# A helical minibinder against ribosomal protein uL23

## The covered surface

The surface covered by the binder on bacterial uL23, a protein of the large ribosomal subunit, was a largely hydrophobic stretch of loop, strand and helix, bordered by charged side chains. The binder, 66 residues long, met it with two helices. All structures described here were predicted, and every change in binding was a model's assessment of those structures, not a measurement.

Target sequence: MKKYVSDIIVKPLITEQIASMNRDNCYVFEVKPDSTKNEIRDAIQKFFKVKVKNVRTSTKPGKSVSSKGGRPTGRTKKQKKAFITLKEGKIELI

Starting binder sequence: SEEIRHLRVRAYFYRMMLEQVEDLIERLKRDGGASPEKIRNAERLRRAARRKAREAEEEVEEAENQ

Predicted complex (target, then binder):
């Protein structure tokens, strides 16, 4: 089954490093935890029409969720980040 | 259609970027340790994100009305 970009990429992420404009061609996305680097590369290249040089990923465990009373009521899902370095092209706003 | 789906995802990404930039600006101003240059860069990014989100949403509306 062919996956669409929304099946792989959750959303772009904005960091202070990106806001400072110190890292050209490096972009961060939240991705589905079960995504592979190849799937992420393909989704980014196809959706944004760019060429990807490198993909790094980092996974964080889910966080506890508090209700109004401050008591934990559950856990969030795992969060996986993809750090994309582009070979050619730019992703505007990221 | 695939085109409309593509446009909707694109609009969603810009909307999410705008939200995150707004949250970043609030944090930078609240924490008091951020340089004025960082805040100015974040505000420039907010303006660009807002423009892109509006443009993307207009494209979705146009495509849906055809």
């Amino acid at each position: 089954m062919k996956k669409y970009v929304s099946d792989i990429i959750v959303k772009p992420l904005i960091t202070e490093q990106i806001a400072s404009m110190n890292r050209d061609n490096c972009y961060v996305f939240e991705v589905k935890p079960d995504s592979t680097k190849n799937e992420i590369r393909d989704a980014i290249q196809k959706f944004f029409k760019v060429k990807v040089k490198n993909v790094r990923t980092s996974t964080k465990p889910g966080k506890s969720v508090s209700s109004k009373g401050g008591r934990p009521t559950g856990r969030t899902k795992k969060q996986k980040k993809a750090f994309i370095t582009l070979k050619e092209g730019k992703i505007e706003l990221i | 259609s695939e085109e409309i789906r593509h446009l909707r995802v694109r609009a969603y990404f810009y909307r999410m970027m705008l939200e995150q930039v707004e949250d970043l600006i609030e944090r930078l101003k609240r924490d008091g340790g951020a340089s004025p240059e960082k805040i100015r860069n974040a505000e420039r990014l907010r303006r660009a994100a807002r423009r892109k989100a509006r443009e993307a949403e207009e494209e979705v509306e146009e495509a849906e009305n055809q």

The binder's first helix supplied most of the starting interface. Its Arg5, His6 and Val9 gathered around target Tyr4, while its Phe13 occupied a pocket formed by target Ile9, Lys11, Pro12, Phe47 and Phe48. Farther along, binder Met17 and Gln20 met target Pro12 and Ile14. From the second helix, Lys38 and Lys52 formed salt bridges with target Glu16 and Glu92, respectively.

Each round introduced substitutions into the best binder so far, termed the template.

## The ends of the target chain

In the first round, p.Arg5Leu with p.Tyr14Phe ranked worse than the starting design. Binder Arg5 had rested against target Tyr4, and binder Tyr14 against target Leu93. Both substitutions removed polar groups, but the variant could not be placed reliably, so its contacts offered no explanation.

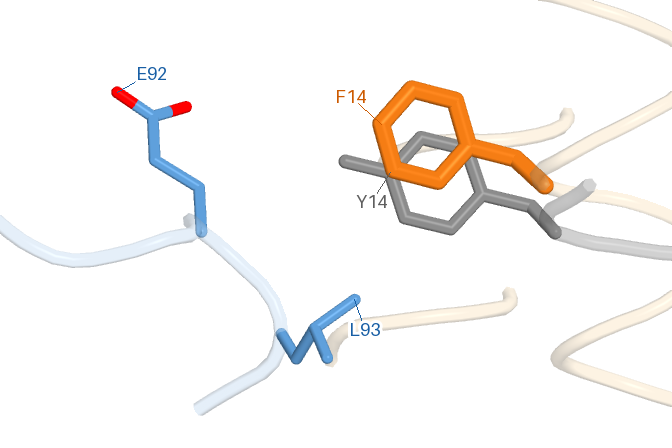
Close-up of p.Tyr14Phe near target Glu92 and Leu93, with the old side chain in gray, the new one in orange and target residues in blue. In every panel, a dashed line is a polar contact in that particular model; the text follows the consensus of the predictions, so the two can differ.

Round 2 combined p.Ala48Leu and p.Ala49Ser, and computed binding stayed about level. Neither alanine had made a lasting contact. Binder Leu48 reached target Ile94 and binder Ser49 remained unengaged, while binder Lys52 lost its packing and salt bridge with target Glu92. The hydrophobic gain may have offset the electrostatic loss. The template was unchanged.

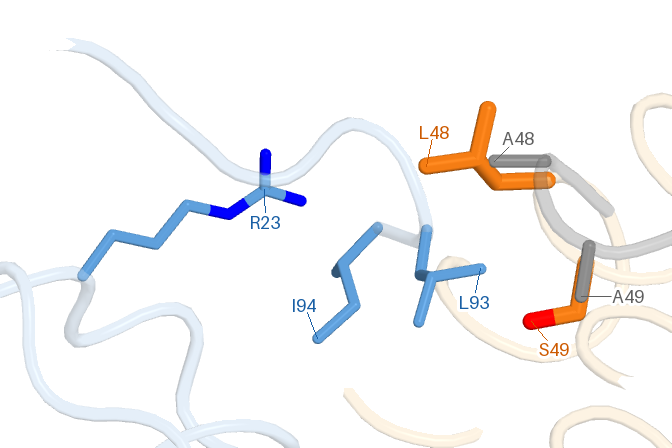
The substitutions p.Ala48Leu and p.Ala49Ser with target Arg23, Leu93 and Ile94.

The pair p.His6Tyr and p.Ala53Leu gave a predicted gain in round 3. Like the histidine, binder Tyr6 made a backbone hydrogen bond to target Tyr4 and lay against target Phe47; binder position 53 had no steady contact before or after. A larger ring may have covered the phenylalanine better, but the contacts did not reveal which substitution mattered. Both entered the template.

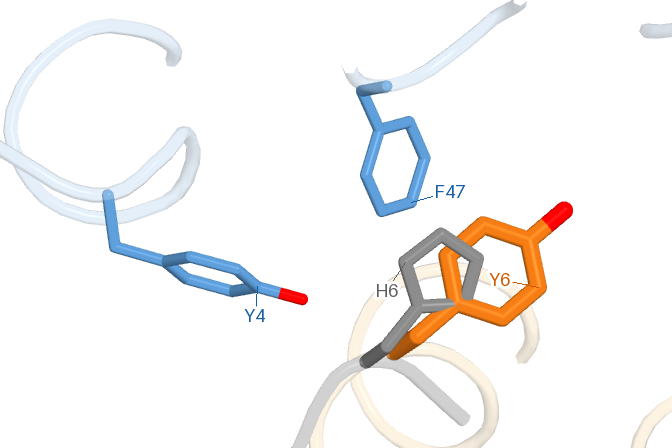
View of p.His6Tyr beside target Tyr4 and Phe47.

## The Phe47–Phe48 pocket and its surroundings

Round 4 introduced p.Arg5His and p.Phe13Trp, and computed binding went down sharply. Binder Trp13 kept the pocket contacts of phenylalanine, adding target Val5 and a hydrogen bond to the backbone of target Val10. Binder His5 stayed on target Tyr4 and bonded to target Ser6, but binder Tyr6 lost its backbone hydrogen bond to target Tyr4. This end of the helix may have shifted unfavorably despite the added contacts.

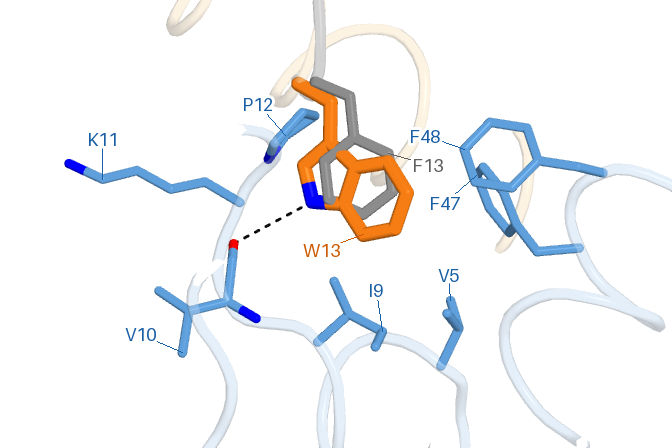
The substitution p.Phe13Trp among target Val5, Val10, Pro12, Phe47 and Phe48.

The calculation strongly disfavored p.Arg5Val, p.Phe13Glu and p.Met16Gln in round 5. The original side chains had covered target Tyr4, the pocket and target Lys11, respectively, and no dependable complex emerged without them. Burying a glutamate among hydrophobic residues would be costly, although that effect was not isolated.

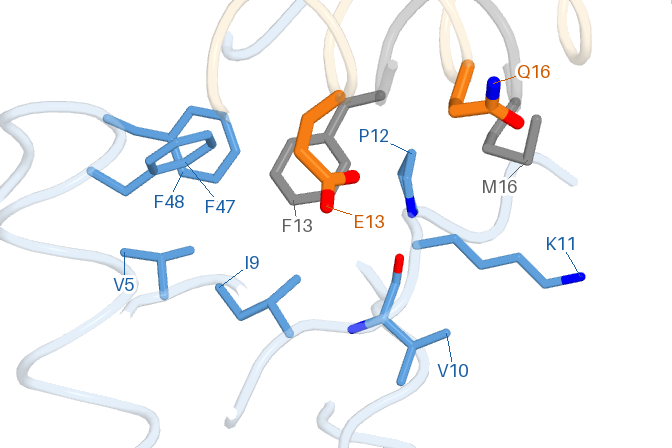
Close-up of p.Phe13Glu and p.Met16Gln with target Lys11, Pro12, Phe47 and Phe48.

In round 6, p.Phe13Ile with p.Met17Ile produced a large predicted loss. Binder Ile13 still touched target Pro12, Phe47 and Phe48 but no longer reached Ile9 or Lys11, whereas binder Ile17 retained all the partners of methionine. Binder Tyr6 also lost its backbone hydrogen bond. The shorter, branched residue probably underfilled the pocket, though a cost at position 17 remained possible.

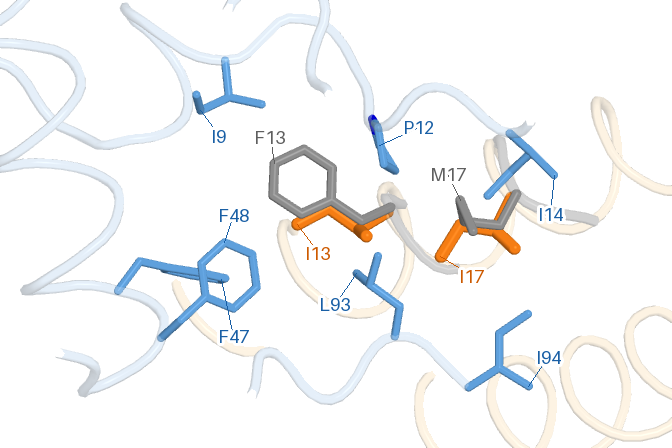
The substitutions p.Phe13Ile and p.Met17Ile against target Pro12, Ile14, Phe47 and Leu93.

Round 7, comprising p.Leu7Ala and p.Val9Thr, ranked worse. Binder position 7 had no steady partner in either form, and binder Thr9 met target Phe47 as valine had. Some packing appeared elsewhere, but binder Tyr14 lost the hydrogen bond it made to the backbone of target Glu92 in the template. Threonine's hydroxyl may also have suited an aromatic neighbor less than valine's methyl group.

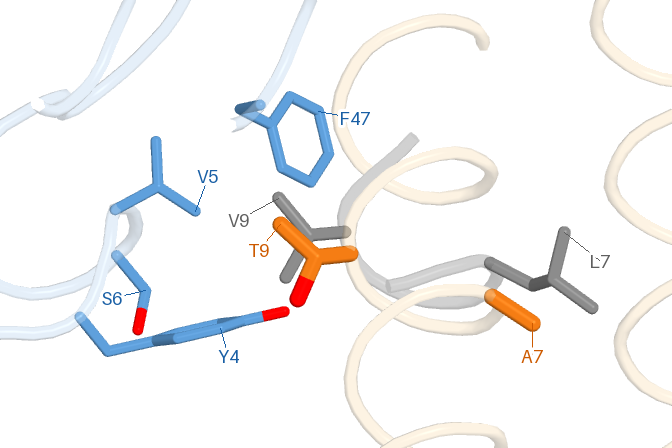
View of p.Val9Thr and p.Leu7Ala with target Tyr4, Val5, Ser6 and Phe47.

With p.Phe13Tyr, p.Leu45Trp and p.Lys52Leu in round 8, computed binding fell steeply. In the template, binder Phe13 filled the pocket, binder Leu45 lay against target Ile18 and Met21, and binder Lys52 paired with target Glu92. The variant's placement was uncertain, leaving a buried hydroxyl, excess bulk and the missing charge all plausible causes.

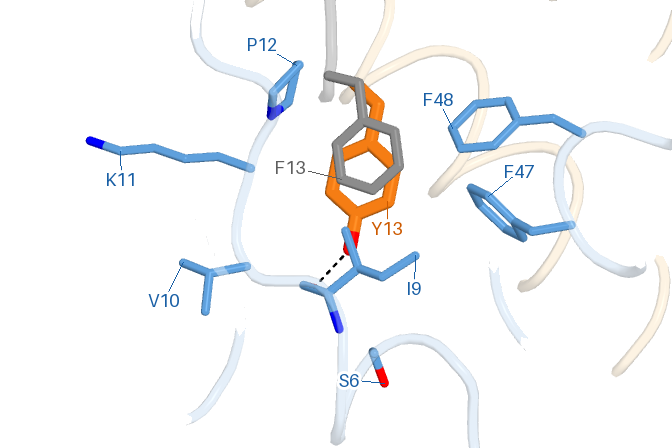
The substitution p.Phe13Tyr with target Ile9, Pro12, Phe47 and Phe48.

Round 9 paired p.Val9Ala with p.Phe13Asp and ranked far worse. No reliable binding mode was found. Alanine shortened a side chain that had touched target Phe47, and aspartate put a charge in place of the pocket's ring. As with glutamate, the likely difficulty was stripping water from a carboxylate in nonpolar surroundings.

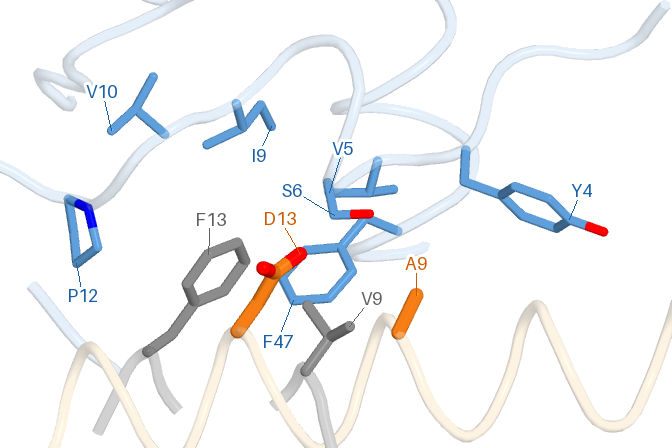
Close-up of p.Phe13Asp and p.Val9Ala near target Tyr4, Ile9, Pro12 and Phe47.

In round 10, p.Arg5His and p.Leu28Tyr were disfavored by the calculation. Binder Tyr28 only grazed target Glu16, where leucine had made no steady contact. Binder His5 again bonded to target Ser6, and binder Tyr6 again lost its backbone bond to target Tyr4; binder Tyr14 also lost its bond to target Glu92. The recurrence suggested that histidine had contributed to the loss in round 4.

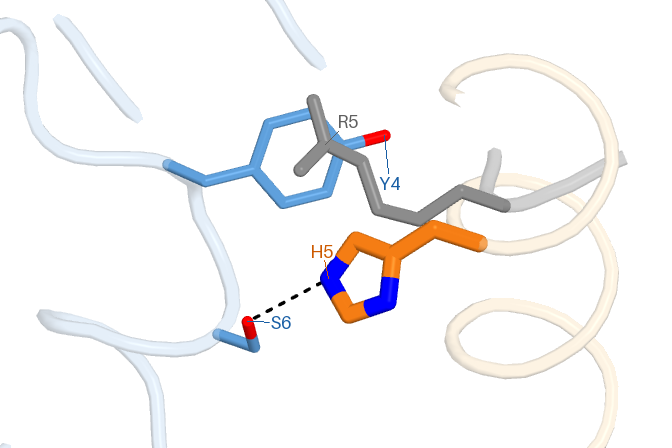
View of p.Arg5His beside target Tyr4 and Ser6.

Round 11 brought together p.Tyr6Asn, p.Arg10Met and p.Phe13Trp, and computed binding went up. Binder Asn6 kept the contacts of tyrosine and added a hydrogen bond to target Tyr4. Binder Met10 settled against target Phe47, which arginine had merely brushed. Binder Trp13 again reached target Val5 and bonded to the backbone of target Val10, as its ring NH allows and phenylalanine's ring does not.

Because tryptophan had made the same contacts in round 4, its value appeared to depend on the accompanying residues, and no single substitution could be credited. All three were carried forward.

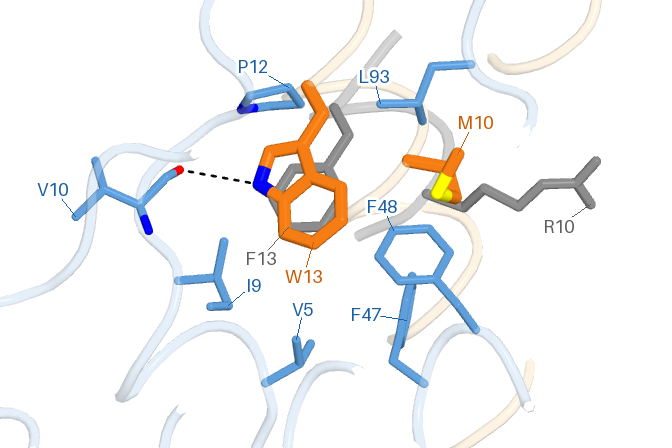
The substitutions p.Phe13Trp and p.Arg10Met with target Val5, Val10, Phe47 and Phe48.

## The loops around target Ile14 and Leu93

The calculation favored p.Leu24Met with p.Glu37Gln in round 12. Binder position 24 exchanged a glancing contact with target Ala19 for one with target Thr15, and position 37 remained without a steady partner. Elsewhere, binder Met10 reached target Phe48, binder Tyr14 regained its bond to the backbone of target Glu92, and binder Asn41 bonded to target Glu16, while some packing against target Ile14 and Ile94 disappeared. The benefit therefore seemed indirect. Both substitutions joined the template.

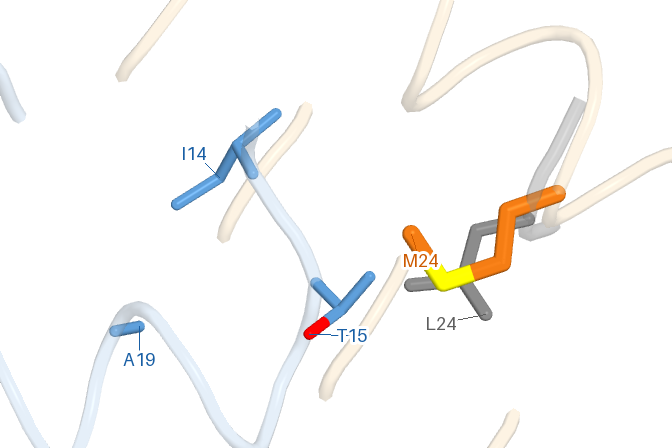
Close-up of p.Leu24Met near target Ile14, Thr15 and Ala19.

In round 13, p.Met10Arg and p.Lys52Ile gave a large predicted loss. Binder Arg10 still lay on target Phe47 and bonded to its backbone, but lacked methionine's contact with target Phe48. Binder Ile52 touched target Ile94 in place of the salt bridge to target Glu92, and hydrogen bonds to target Leu93 and Glu16 were lost elsewhere. Poorer hydrophobic coverage and the missing charge pair could both have contributed.

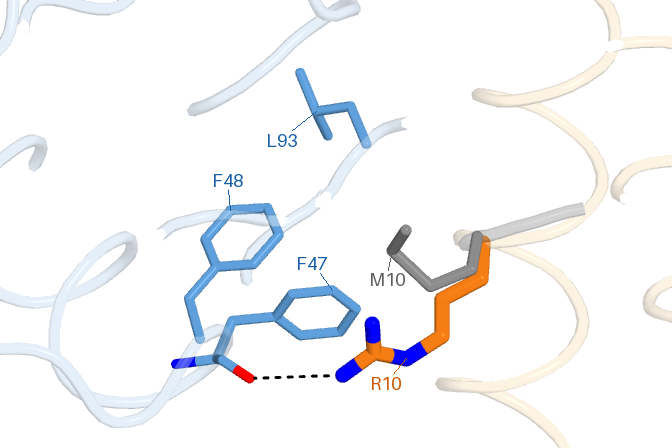
View of p.Met10Arg with target Phe47, Phe48 and Leu93.

The combination of p.Tyr14Val, p.Leu45Arg and p.Ala49Lys ranked far worse in round 14. Binder Tyr14 had leaned on target Leu93 and bonded to the backbone of target Glu92 and Leu93; valine, short and without a hydroxyl, scarcely reached that loop. Binder Arg45 and Lys49 made only marginal contacts, like their predecessors, and binder Lys52 lost its salt bridge. The added charges apparently supplied nothing to replace these interactions.

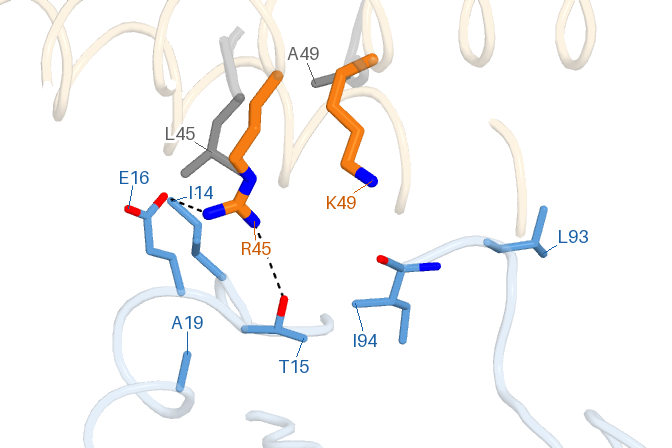
The substitutions p.Leu45Arg and p.Ala49Lys near target Ile14, Glu16, Leu93 and Ile94.

Round 15 introduced p.Arg5Val, p.Met17Tyr and p.Gln20Met, and computed binding dropped markedly. Binder Arg5 had engaged target Tyr4, binder Met17 had bridged target Pro12, Ile14, Leu93 and Ile94, and binder Gln20 had bonded to the backbone of target Pro12 and Ile14. The variant had no trustworthy pose. A rigid ring may have fitted poorly between the loops, and methionine could not have reproduced the amide's hydrogen bonds.

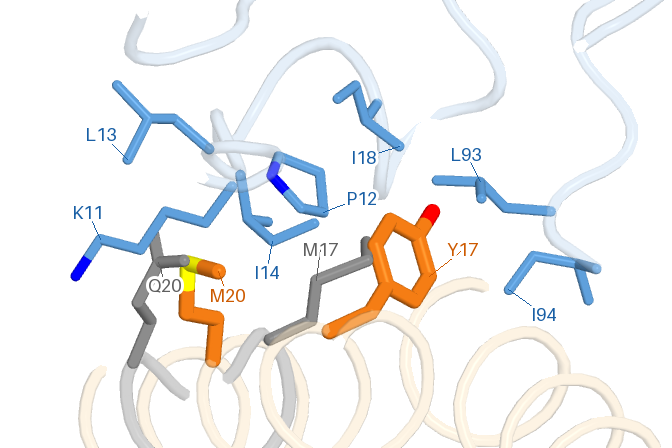
Close-up of p.Met17Tyr and p.Gln20Met with target Pro12, Ile14, Leu93 and Ile94.

## Along the face of the first helix

In round 16, p.Arg5His, p.Trp13Asp and p.Lys52Arg were strongly disfavored by the calculation. The replaced residues had contacted target Tyr4, the pocket and target Glu92, and the new complex could not be modelled with confidence. Arginine at least preserved a positive charge. Aspartate was the likeliest cause, consistent with the other acidic residues tried at binder position 13, although histidine had also accompanied earlier losses.

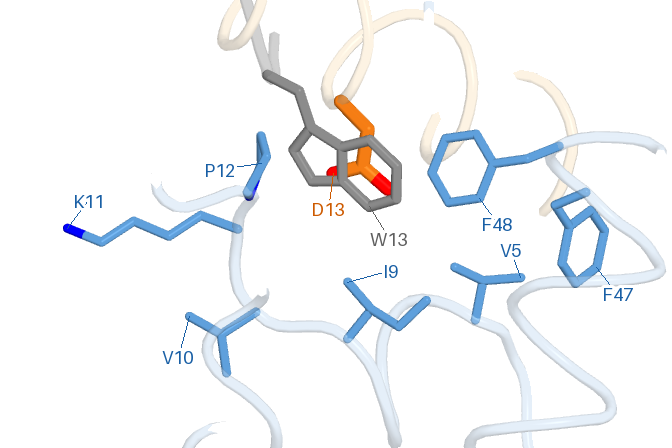
View of p.Trp13Asp among target Val5, Val10, Pro12, Phe47 and Phe48.

Round 17 combined p.Val9Tyr with p.Ala49Phe, for a large predicted loss. Binder Tyr9 kept target Phe47 but left Tyr4 for Val5, Ser6 and a bond to the backbone of Ile9. Binder Phe49 covered target Ile14, Leu93 and Ile94, where alanine had hardly reached. However, binder Asn6 lost its bond to target Tyr4, binder Met10 left target Phe48, and binder Trp13 left target Val5. The larger rings may have made their contacts by displacing better-fitting ones.

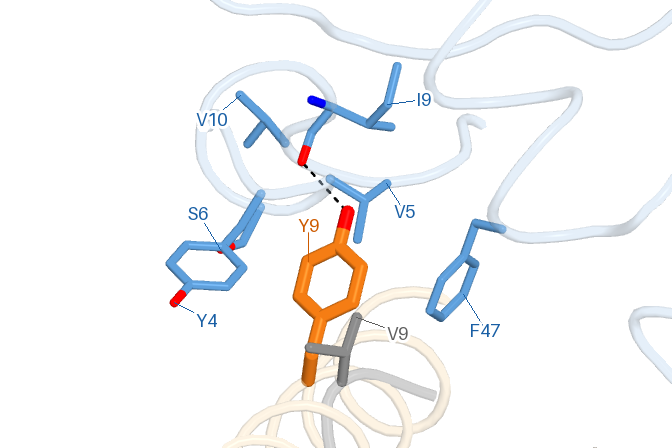
The substitution p.Val9Tyr beside target Tyr4, Val5, Ser6, Ile9 and Phe47.

With p.Arg5Tyr, p.Gln20Trp and p.Lys52Trp, round 18 ranked far worse. Bulky aromatics replaced the arginine on target Tyr4, the amide bonded to target Pro12 and Ile14, and the lysine paired with target Glu92. No credible arrangement was predicted, so crowding and the loss of polar partners remained inferences.

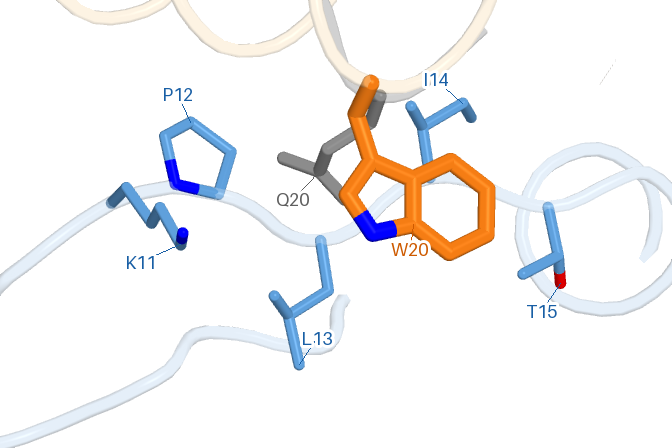
The p.Gln20Trp variant laid onto the earlier design's pose, with target Pro12, Leu13 and Ile14.

In round 19, p.Asn6Val and p.Met16Glu lowered computed binding. Binder Val6 stayed against target Phe47 but lacked asparagine's hydrogen bond to target Tyr4. Binder Glu16 kept methionine's contact with target Lys11 and added a salt bridge, while binder Val9 and Met10 lost contact with target Tyr4 and Phe48, respectively. The new charge pair apparently did not compensate.

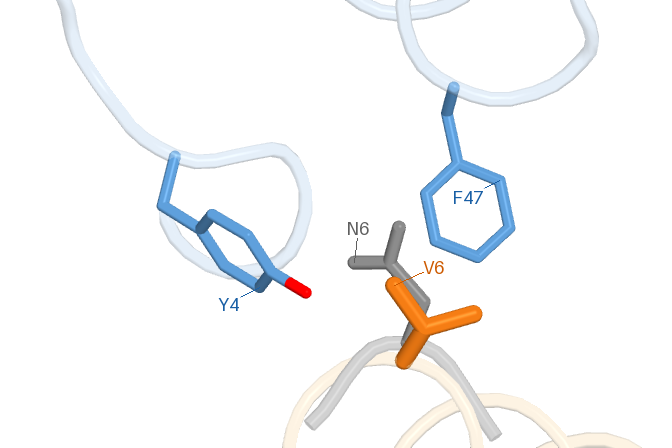
Close-up of p.Asn6Val with target Tyr4 and Phe47.

## The interface as a whole

The best design was the template from round 12, which differed from the start by p.His6Asn, p.Arg10Met, p.Phe13Trp, p.Leu24Met, p.Glu37Gln and p.Ala53Leu. It ranked far better than the starting binder, and its interface was predicted with confidence.

Final binder sequence: SEEIRNLRVMAYWYRMMLEQVEDMIERLKRDGGASPQKIRNAERLRRAARRKLREAEEEVEEAENQ

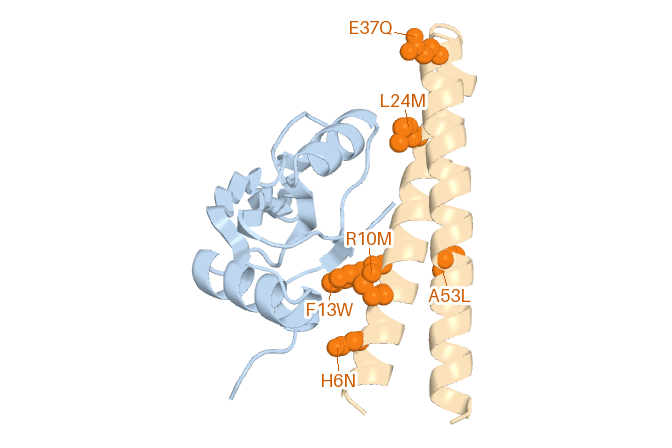
The whole final complex, with the target in pale blue, the binder in pale orange and side chains that differ from the start as orange spheres.

The predictions favored an aromatic residue at binder position 13 to fill the pocket by target Phe47 and Phe48: phenylalanine or, in the best combination, tryptophan accompanied by binder Asn6 and Met10. Around target Tyr4 they favored keeping binder Arg5, a hydrogen-bonding residue at position 6 and a compact, nonpolar valine at position 9. Along the target's loops, the best design retained binder Met17 for flexible hydrophobic packing, binder Tyr14 and Gln20 for hydrogen bonds to the target backbone, and binder Asn41 and Lys52 as partners for target Glu16 and Glu92.

The calculation disfavored variants with acidic residues, isoleucine or tyrosine at binder position 13, histidine at position 5, or large rings at positions 9, 17, 20 and 49, as well as those lacking Tyr14, Gln20 or Lys52. Because substitutions always came in groups, these preferences were inferred from combinations. Added contacts alone did not ensure a predicted gain; the favored designs kept the pocket filled while preserving hydrogen bonds on either side of it.